# Remodelling a nanobody paratope against a DUF4253 domain-containing protein

## The starting design and how it sits

The target is a DUF4253 domain-containing protein from Actinomycetaceae; the chain shown may be one domain of it. The binder is a nanobody, a single antibody heavy-chain variable domain. The complexes are modelled, and each effect on binding is read from a computed interface score, not from an experiment.

Target sequence: MVSLKGDTMTPSVTTPLRPPLYSTYGWTERLGILDLLTPFFLSCPDSSDFVRFEGLGATEAEALLEIMPADALLDQQNNGPYLCELLRLAVERPGVTLSGYRIAPPRWDERISVDGVSIPQAPDLPEAIPSDPLVLYKWPKLRALLALNSAIGEPDELLALPLEGGGYGWWIWWD

Starting nanobody sequence: EVQLVESGGGLVQAGGSLRLSCVASGIISRIRVAAWYRQPPGNERDWVATISPRGRHYADSVKGRFTVSRDNAKNTLYLQMNSLEPEDTATYYCWDYKRRIWGQGTLVTVSS

A model of the two together, with the target as the first chain:
């Protein structure tokens, strides 16, 4: 429990809280998002105020679209697309998975951010060729086809990577 | 400005090993996604291996013989080449995908 003091009072031993970024402190646990993400965390979520997850799929993405605060759905990993665009992509395209992290309370910037997406090859997408040194050249077309309209400039990583089921897919990541 | 400088090439007998290095110089920044390519004499540049935070990936022709790695503190990429064959003779280049820069290359010659 974090204690708050009024602005007109002498500062207490505790540092005054910044306004929370998207919702009241603890919202990621209170709204059930922590439980939803638990199978996907790469380490124990209690181990750090920054814990990564991978492999978030359509079922989880659909749940997040329904339960997350509106402002939190507009979260952007720097120049990356809005979270809601990535969640929609995972719902709409078979086999798309998302990677990202949780910032835990009591950090004022408690959030769920997605910084990476894995997209299986599909007939309507440019071919994912691992040998192509100029793969970033394909970004404008990929951005349009994937409707990642809020992304700014080029992603920090754009790769053709092998999929577990065989073949290749697209990996896109923003710093 | 950033430059990539390859080293470690040379003449080696078939079955031998070499370790290539690629050092980023100039303005220091971490290379997130990089690759090794090779250009055999009179041929096009062929992909060899890619390294990224997502892992390491290899062309079929080098799987099991070559290993790509990196030392982030030194901003250096490595290519360990074992069980070398005459067909591995080429100029080897490192490539920074984000910055779209090539190194100058280092020649590897594998004699029978």
């Amino acid at each position: 429990m974090v204690s708050l003091k009024g602005d007109t009072m002498t500062p207490s031993v505790t540092t005054p809280l910044r306004p929370p970024l998207y919702s009241t402190y603890g919202w990621t646990e209170r709204l059930g998002i922590l439980d939803l993400l638990t199978p996907f965390f790469l380490s124990c979520p209690d181990s750090s105020d920054f814990v990564r997850f991978e492999g978030l799929g359509a079922t989880e993405a659909e749940a997040l679209l329904e339960i997350m605060p509106a402002d939190a759905l507009l979260d952007q990993q720097n120049n990356g697309p809005y979270l809601c665009e990535l969640l929609r992509l995972a719902v709409e395209r078979p086999g798309v998975t998302l990677s990202g992290y949780r910032i835990a309370p009591p950090r004022w910037d408690e959030r769920i951010s997605v910084d990476g997406v894995s997209i299986p090859q599909a007939p309507d997408l440019p071919e994912a060729i691992p040998s192509d040194p100029l793969v970033l050249y394909k970004w404008p077309k990929l951005r349009a086809l994937l409707a990642l309209n809020s992304a700014i400039g080029e992603p920090d990583e754009l790769l053709a990577l092998p999929l577990e089921g065989g073949g290749y897919g697209w990996w896109i990541w923003w710093d | 400005e950033v430059q990539l400088v390859e080293s470690g090439g040379g003449l080696v007998q078939a079955g031998g090993s070499l370790r290539l290095s690629c050092v980023a110089s100039g303005i220091i920044s971490r290379i997130r996604v990089a690759a090794w390519y090779r250009q055999p004499p009179g041929n096009e540049r062929d992909w060899v291996a890619t390294i990224s935070p997502r892992g390491r990936h290899y062309a079929d022709s080098v799987k099991g013989r070559f290993t790509v790695s990196r030392d982030n503190a030194k901003n250096t990429l490595y290519l360990q080449m074992n069980s070398l064959e005459p067909e591995d003779t080429a100029t080897y280049y490192c490539w920074d995908y984000k910055r779209r820069i090539w190194g100058q290359g280092t020649l590897v010659t594998v004699s029978s």

Residues are numbered sequentially along each chain, not by an antibody scheme.

The nanobody covers three kinds of target surface. The first is acidic: Asp156 and Glu157, with Glu154 and Asp175 nearby. The second is greasy, formed by the strand residues Leu159 and Leu161 with Trp171 and Trp173. The third is the loop from Pro130 to Val135, which leads into Leu136.

In CDR1, binder Arg32 forms a salt bridge with target Glu157, and Val33 packs against Glu157 and Leu159. In CDR2, Pro53 touches Glu157, Arg54 reaches Leu161 and Trp171, and His57 lies on Leu161 and Pro162. In CDR3, Trp95 hydrogen-bonds to the backbone of Pro133, Tyr97 covers Pro133 and Val135, Lys98 pairs with Asp156, and Arg100 pairs with Glu154. Framework residues Tyr37, Trp47 and Trp102 rest on the proline-rich loop.

Each variant below is compared with the parent, meaning the best design so far.

## Variants

### Arg32→Lys/Ala34→Met/Pro53→Arg

Two mutations fall in CDR1 and one in CDR2. In the parent, Arg32 pairs with Glu157 and packs on Trp173, Pro53 packs on Glu157, and Ala34 has no steady target contact.

The triple variant scores above the parent and replaces it. Lys32 now pairs with Asp175. Arg53 packs on Glu157 and Trp173, while its backbone hydrogen-bonds to Glu157. Met34 still touches nothing steadily. The longer Arg53 side chain probably helps by reaching Trp173, but the three mutations are not separated.

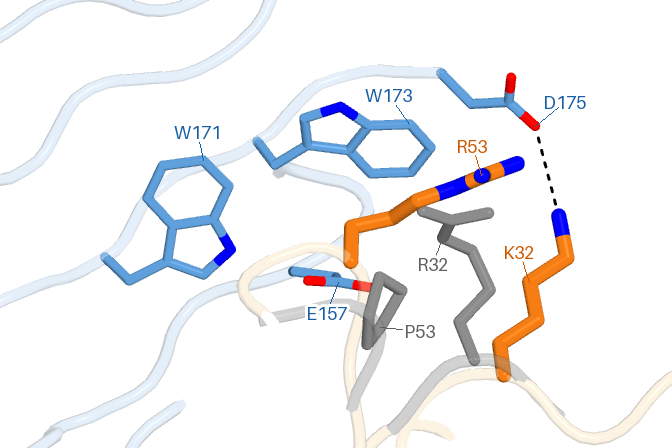
Close-up of Pro53→Arg and Arg32→Lys, with the old side chains gray, the new ones orange and target residues Glu157, Trp171, Trp173 and Asp175 blue. Here and below, any dashes link polar atoms that lie close in one sampled model; the text goes by what most predictions agree on, which may be fewer bonds.

### Thr50→Ser

Thr50, in CDR2, makes only slight contact with target Leu159.

Serine at this position scores level with the parent, which is kept. Ser50 grazes Leu161 instead. The mutation trades one small polar side chain for another at a lightly used position, which probably explains the neutral result.

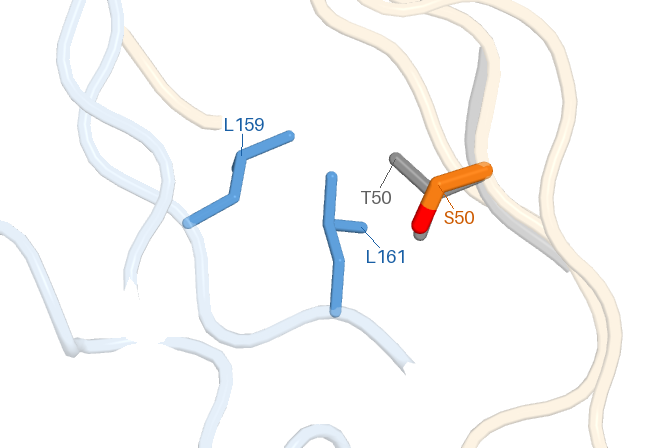
Close-up of Thr50→Ser beside target residues Leu159 and Leu161.

### Val33→Thr/Tyr97→Arg

Val33 packs on Glu157 and Leu159. Tyr97, in CDR3, packs on Pro133, Val135 and Leu159.

This variant scores far below the parent, so neither mutation is carried forward. Thr33 keeps its packing and adds a hydrogen bond to Glu157. Arg97 gives up the tyrosine's contacts for Glu157 and the backbone of Asp156, and Trp95 loses both its hydrogen bond to Pro133 and its packing on Leu134. A charged side chain probably replaces tyrosine poorly on this greasy patch, though the pair leaves each share unresolved.

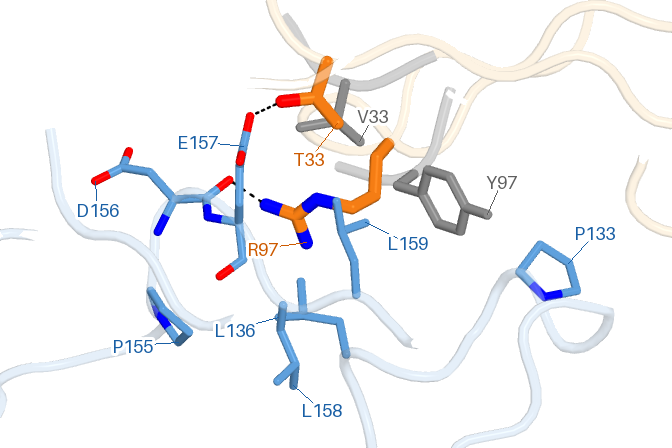
Close-up of Tyr97→Arg and Val33→Thr, with target residues including Pro133, Asp156, Glu157 and Leu159.

### Arg54→Ala/Arg100→Glu

Arg54 packs on Leu161 and Trp171. Arg100, in CDR3, forms a salt bridge with Glu154, hydrogen-bonds to Tyr137 and packs on Leu136 and Tyr137.

With both arginines replaced, the design scores above the parent and takes its place. Ala54 still packs on Trp171, and Glu100 moves to Leu134. Thr50 gains packing on Leu161, while Tyr97 lets go of Pro133. The contacts do not explain the gain, since a salt bridge disappears, and the two mutations cannot be ranked against each other.

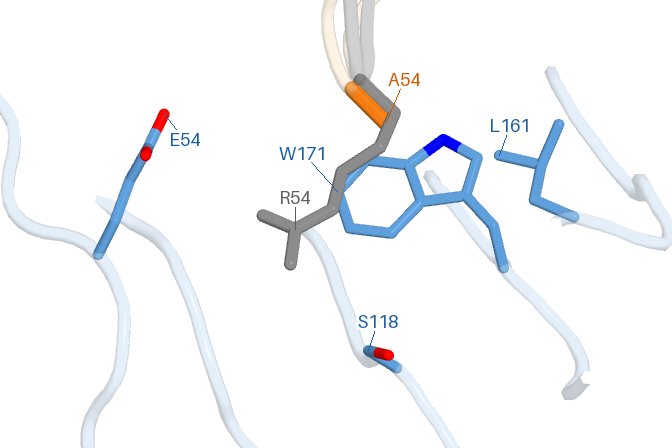
Close-up of Arg54→Ala, with target residues Glu54, Ser118, Leu161 and Trp171.

### Ser52→Asp/Arg53→Met/Ala54→Leu

These are three neighbours in CDR2. Ser52 lightly touches Glu157, Leu159, Leu161 and Trp171. Arg53 packs on Trp173 and hydrogen-bonds through its backbone to Glu157, despite lying near the like-charged Arg52 of the target. Ala54 packs on Trp171.

The variant scores far below the parent, which stays in place. The model does not settle on a reliable placement, so there are no new contacts to interpret. Asp52 would put negative charge near Glu157, a plausible source of trouble, but no single mutation can be blamed.

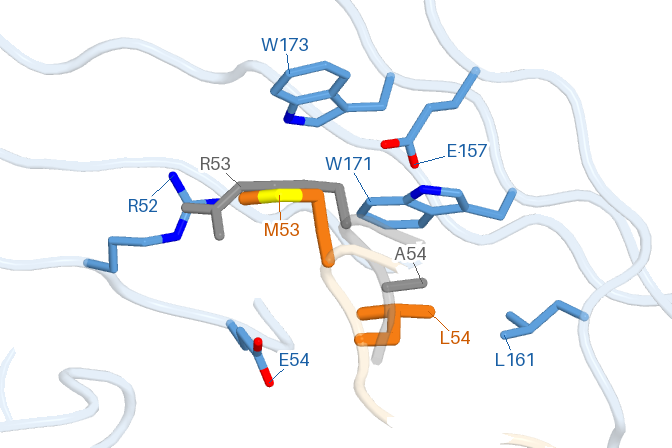
Close-up of Arg53→Met and Ala54→Leu, with target residues including Arg52, Glu157, Trp171 and Trp173.

### Val33→Glu/Ala54→Phe

Val33 packs on Glu157 and Leu159, and Ala54 on Trp171.

Together the replacements score far below the parent, and both are dropped. The modelled complex is again too uncertain to yield trustworthy contacts. Glu33 would bring a second negative charge towards Glu157, which is likely to be unfavourable; the part played by Phe54 is unknown.

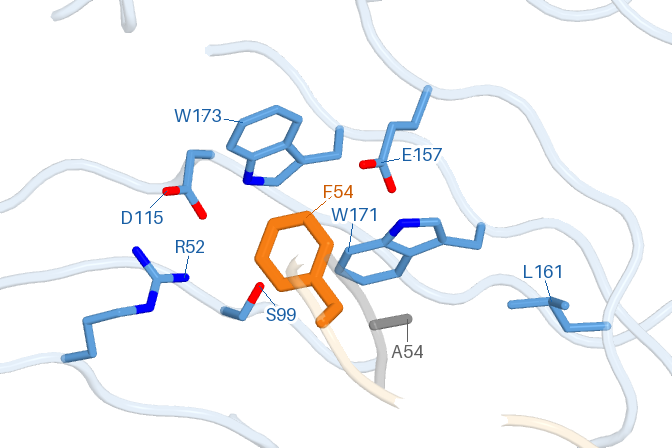
Close-up of Ala54→Phe, with the variant laid onto the earlier design's pose near target residues including Leu161, Trp171 and Trp173.

### Tyr97→Ile

Here Tyr97 changes alone. In the parent it packs on Val135 and Leu159.

Isoleucine scores below the parent, which remains unchanged. Ile97 keeps Leu159 but loses Val135. It is greasy like the surface it faces, yet smaller than tyrosine and not aromatic, so it probably covers less of the patch.

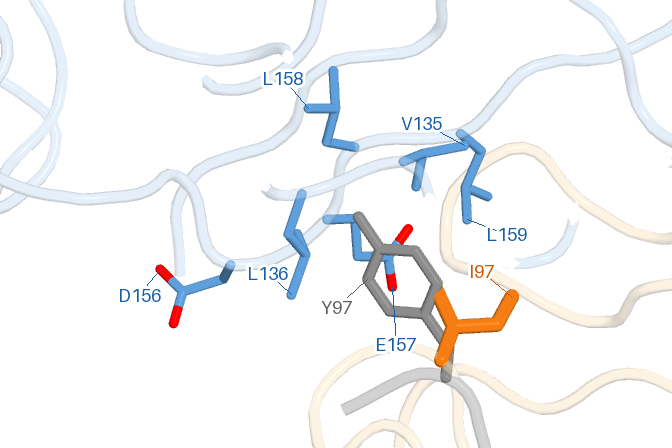
Close-up of Tyr97→Ile, with target residues including Val135, Leu158 and Leu159.

### Val33→Leu/Tyr97→Phe/Lys98→Glu

Val33 packs on Glu157 and Leu159, Tyr97 on Val135 and Leu159, and Lys98 lightly touches Pro155 and Asp156.

Far below the parent is where this variant scores, and the parent is retained. No dependable arrangement emerges from the model, so the fate of each contact is unknown. Reversing the charge at position 98, beside acidic Asp156, is a likely contributor, but the other two mutations are not cleared.

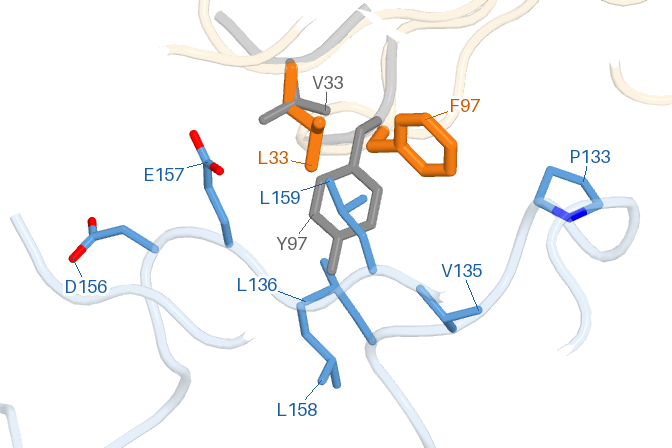
Close-up of Tyr97→Phe and Val33→Leu, with the variant laid onto the earlier design's pose near target residues including Val135, Glu157 and Leu159.

### Ser52→Asp/Arg53→His/Tyr97→Lys

Ser52 grazes Glu157, Leu159, Leu161 and Trp171. Arg53 packs on Trp173 and holds Glu157 through its backbone. Tyr97 packs on Val135 and Leu159.

The combination scores far below the parent and is not kept. Its predicted placement is unreliable, which leaves the new side chains without readable contacts. Lys97 would set a charge against a greasy patch, a probable cost, although Asp52 and His53 may matter as much.

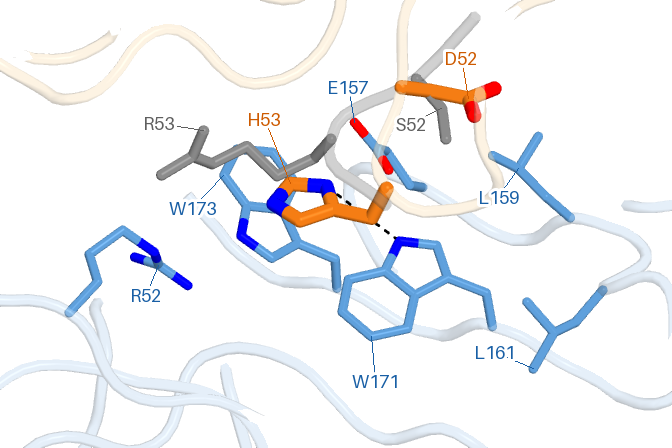
Close-up of Arg53→His and Ser52→Asp, with target residues including Arg52, Glu157, Leu161 and Trp173.

### Val33→Gly

Val33 packs on Glu157 and Leu159; glycine removes its side chain altogether.

This single mutation scores above the parent and becomes part of the new one. The backbone of Gly33 hydrogen-bonds to Glu157. Next door, Lys32 gains a salt bridge with Asp156 and packing on Asp156 and Asp175. Trp47 loses Ser131, and Glu100 loses Leu134. Removing the bulk at position 33 probably helps Lys32 to engage the acidic patch.

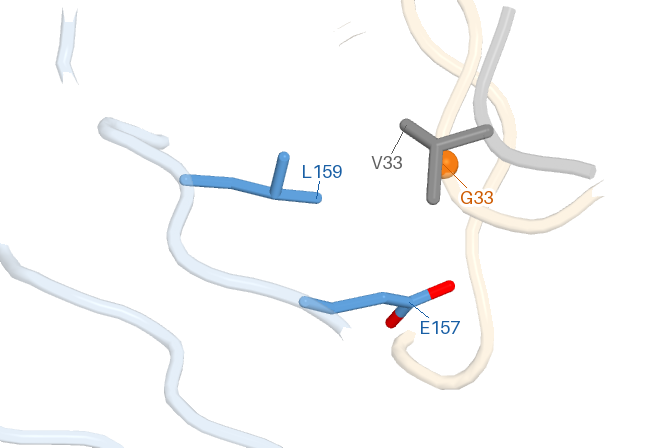
Close-up of Val33→Gly beside target residues Glu157 and Leu159.

### Thr50→Ile/Arg53→Met

Thr50 packs on Leu161. Arg53 packs on Arg52, Trp171 and Trp173, with its backbone hydrogen-bonded to Glu157.

The double variant and the parent score level, so the parent stands. Ile50 keeps Leu161. Met53 keeps the backbone hydrogen bond and Trp173, adds packing on Glu157, and loses Arg52 and Trp171. Elsewhere, Asp46 hydrogen-bonds to Ser131, while Lys32 no longer packs on Asp156. Losing contacts may be offset by removing a positive charge from beside Arg52.

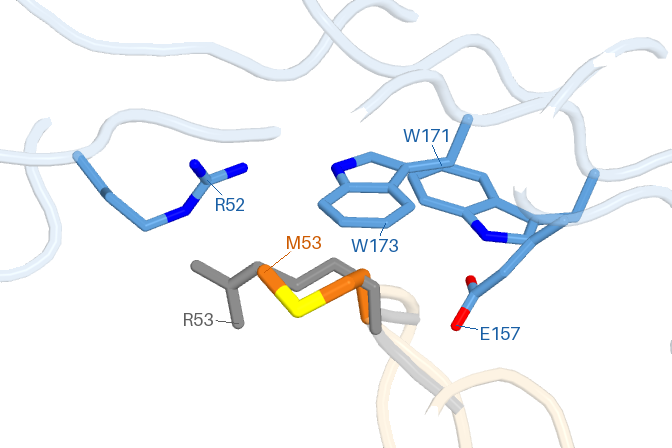
Close-up of Arg53→Met, with target residues Arg52, Glu157, Trp171 and Trp173.

### Ala54→Pro/Tyr97→Asn

Ala54 packs on Trp171 and Tyr97 on Leu159.

This pair scores below the parent, and the parent is kept. Pro54 still meets Trp171. Asn97 keeps Leu159 and hydrogen-bonds to the backbone of Leu158. Lys98 gains a salt bridge with Asp156 and Trp47 regains Ser131, but Trp95 shifts to Leu159, giving up its hydrogen bond to Pro133 and its packing on Leu134. That loss probably outweighs the gains; which mutation causes it is not resolved.

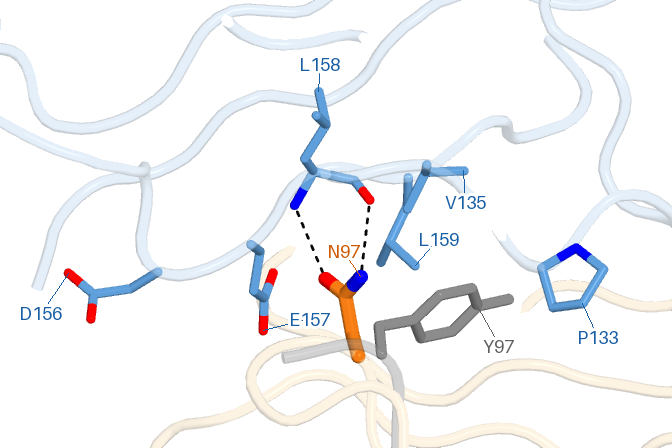
Close-up of Tyr97→Asn, with target residues including Pro133, Asp156, Leu158 and Leu159.

### Thr50→Asp/Glu100→Gly

Thr50 packs on Leu161, and Glu100 on Leu136.

The variant scores far below the parent, so both positions revert. Asp50 only skims Leu159 and Ala160, and Gly100 has no steady contact. Trp47 loses Pro162, though Lys98 gains a salt bridge with Asp156. A negative charge probably suits the greasy surroundings of Leu161 badly, but the loss of Glu100 is mixed into the result.

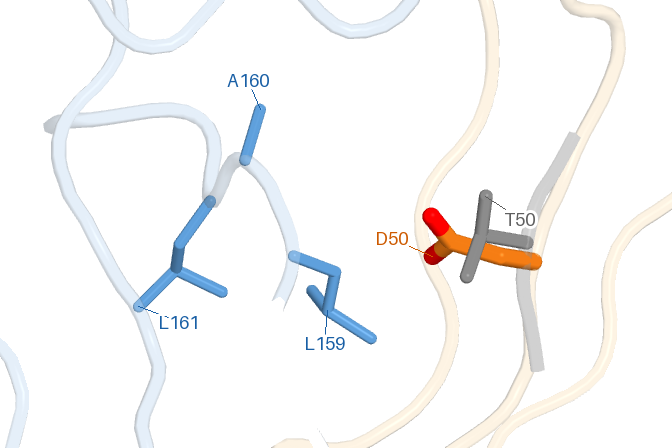
Close-up of Thr50→Asp beside target residues Leu159, Ala160 and Leu161.

### Gly33→Ser

Gly33 contributes its backbone hydrogen bond to Glu157.

Serine scores level with glycine, and the parent remains as it was. Ser33 lacks that hydrogen bond but packs on Glu157 and Leu159. One contact appears to compensate for the other, and serine is small enough to leave Lys32's contacts in place.

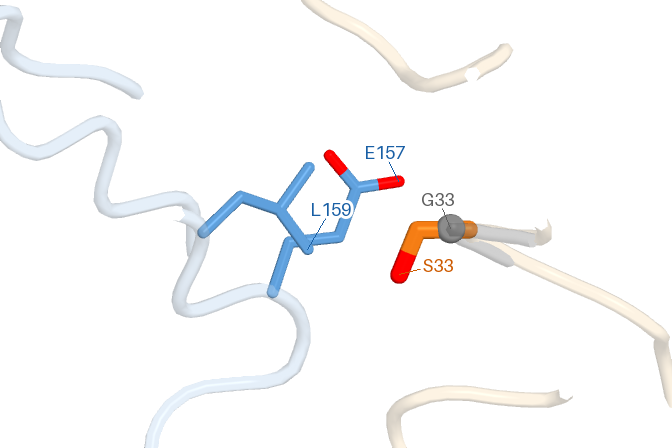
Close-up of Gly33→Ser beside target residues Glu157 and Leu159.

### Gly33→Thr/Arg53→Tyr/Tyr97→Leu

Gly33 holds Glu157 through its backbone, as does Arg53, which also packs on Arg52, Trp171 and Trp173. Tyr97 packs on Leu159.

All three together score far below the parent, which is retained. Thr33 hydrogen-bonds to Glu157 and packs on it and Leu159. Tyr53 hydrogen-bonds to Arg52 and keeps its backbone bond but loses Trp171, and Leu97 stays on Leu159. Lys32 loses its salt bridge with Asp156 and its packing on Asp156 and Asp175. This weaker hold on the acidic patch probably contributes, without showing which mutation matters most.

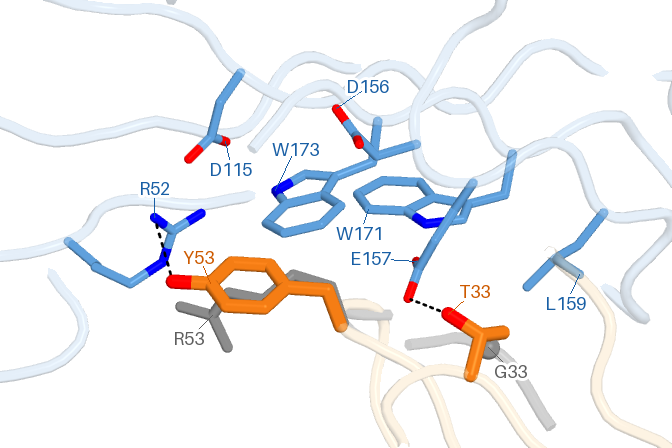
Close-up of Arg53→Tyr and Gly33→Thr, with target residues including Arg52, Asp156, Glu157 and Trp173.

### Glu100→Trp

Glu100 packs on Leu136 near the end of CDR3.

Tryptophan scores below glutamate here, and the parent is unchanged. Trp100 keeps Leu136 and adds Tyr137. The contacts therefore give no reason for the drop: more aromatic surface brings more packing, but no predicted benefit.

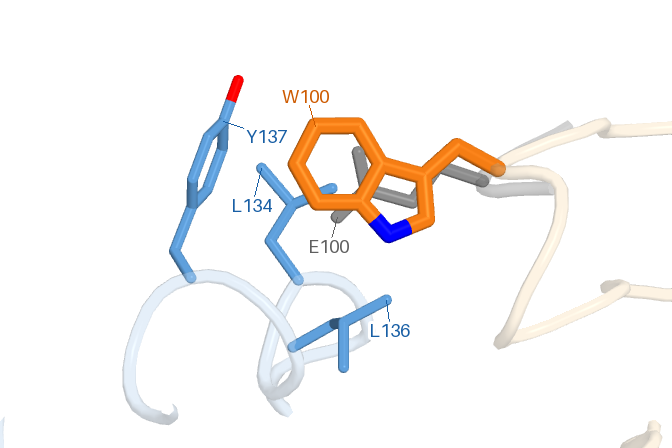
Close-up of Glu100→Trp, with target residues Leu134, Leu136 and Tyr137.

### Thr50→Ala/Ser52→Ala/Arg53→Lys

Thr50 packs on Leu161, Ser52 lightly touches the strand residues and Trp171, and Arg53 packs on Arg52, Trp171 and Trp173.

The variant scores level with the parent and is not carried forward. Ala50 and Ala52 make slight contacts. Lys53 repeats every contact of Arg53, including the backbone hydrogen bond to Glu157. Lys32 adds packing on Glu157 and Lys98 a salt bridge with Asp156, while Glu100 loses Leu136. Lysine is long and positive like arginine, which probably explains the easy exchange at position 53.

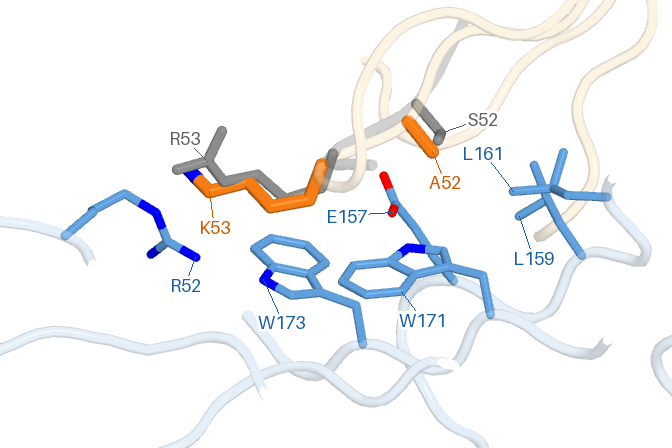
Close-up of Arg53→Lys and Ser52→Ala, with target residues including Arg52, Glu157, Leu161 and Trp171.

### Gly33→Glu

Gly33 hydrogen-bonds through its backbone to Glu157; the mutation adds an acidic side chain at that point.

Glutamate scores below the parent, which keeps its glycine. Glu33 packs on Glu157 and Leu159 but lies close to a like charge. Lys32 loses its salt bridge with Asp156 and its packing on Asp156 and Asp175, although Glu100 gains Leu134. Repulsion between the two glutamates is the likely reason.

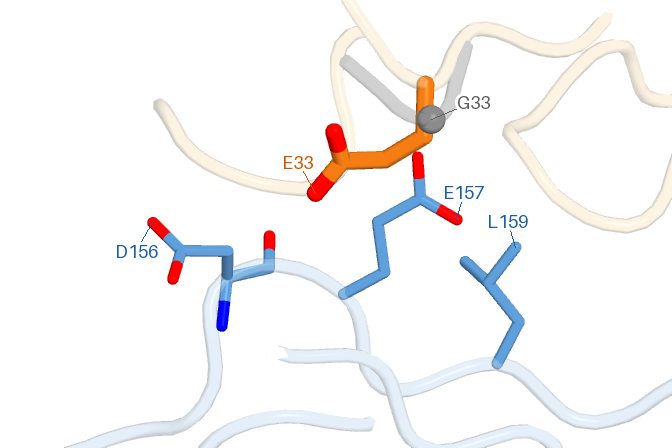
Close-up of Gly33→Glu, with target residues Asp156, Glu157 and Leu159.

## The best design

The overall best is the parent carrying Lys32, Gly33, Met34, Arg53, Ala54 and Glu100. It scores far above the starting design, and its modelled interface is confident.

Final nanobody sequence: EVQLVESGGGLVQAGGSLRLSCVASGIISRIKGMAWYRQPPGNERDWVATISRAGRHYADSVKGRFTVSRDNAKNTLYLQMNSLEPEDTATYYCWDYKREIWGQGTLVTVSS

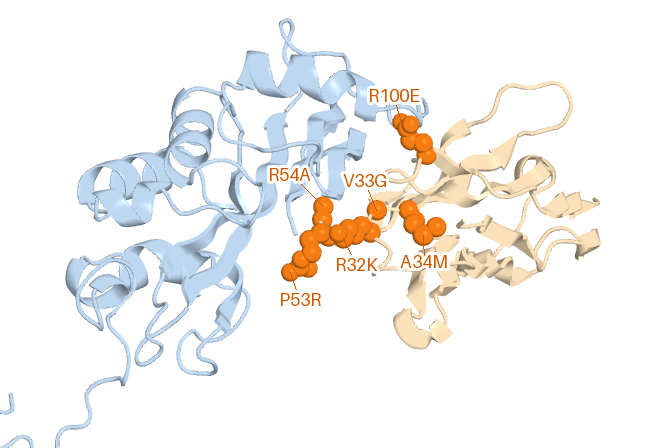
The whole final complex, with the target pale blue, the binder pale orange and the side chains that differ from the start shown as orange spheres.

## What this target wants from a binder

The predictions favor positive charge facing the acidic patch. Lys32 pairs with Asp156 and Asp175, and Arg30 also pairs with Asp175. Lys98 lies beside Asp156 and is best left positive, though its reversal was tested only in company.

Position 33 favors a very small residue: glycine scores above valine, and serine matches glycine. Glutamate is predicted to be harmful there. Threonine and leucine appear only in poor combinations, so their own effects remain open.

Position 97 favors tyrosine against Leu159. Isoleucine alone scores lower, and no combination replacing the tyrosine improves on its parent. Trp95, anchored to Pro133 and Leu134, deserves protection, as do the framework contacts of Tyr37, Trp47 and Trp102 with the proline-rich loop.

In CDR2, position 53 favors a long side chain over the tryptophans, with its backbone on Glu157. Arginine, lysine and methionine all appear workable in suitable company. Position 50 tolerates small or greasy residues beside Leu161; aspartate is a risk there and at position 52, though never tested alone. Alanine at 54 is the safe choice, since leucine, phenylalanine and proline appear only in variants that score lower.

At position 100, glutamate is favored over tryptophan, for reasons the contacts do not reveal. More contact is not automatically better on this surface: small residues at 33 and 54, charge matched to the acidic patch and an undisturbed CDR3 are what the predictions reward.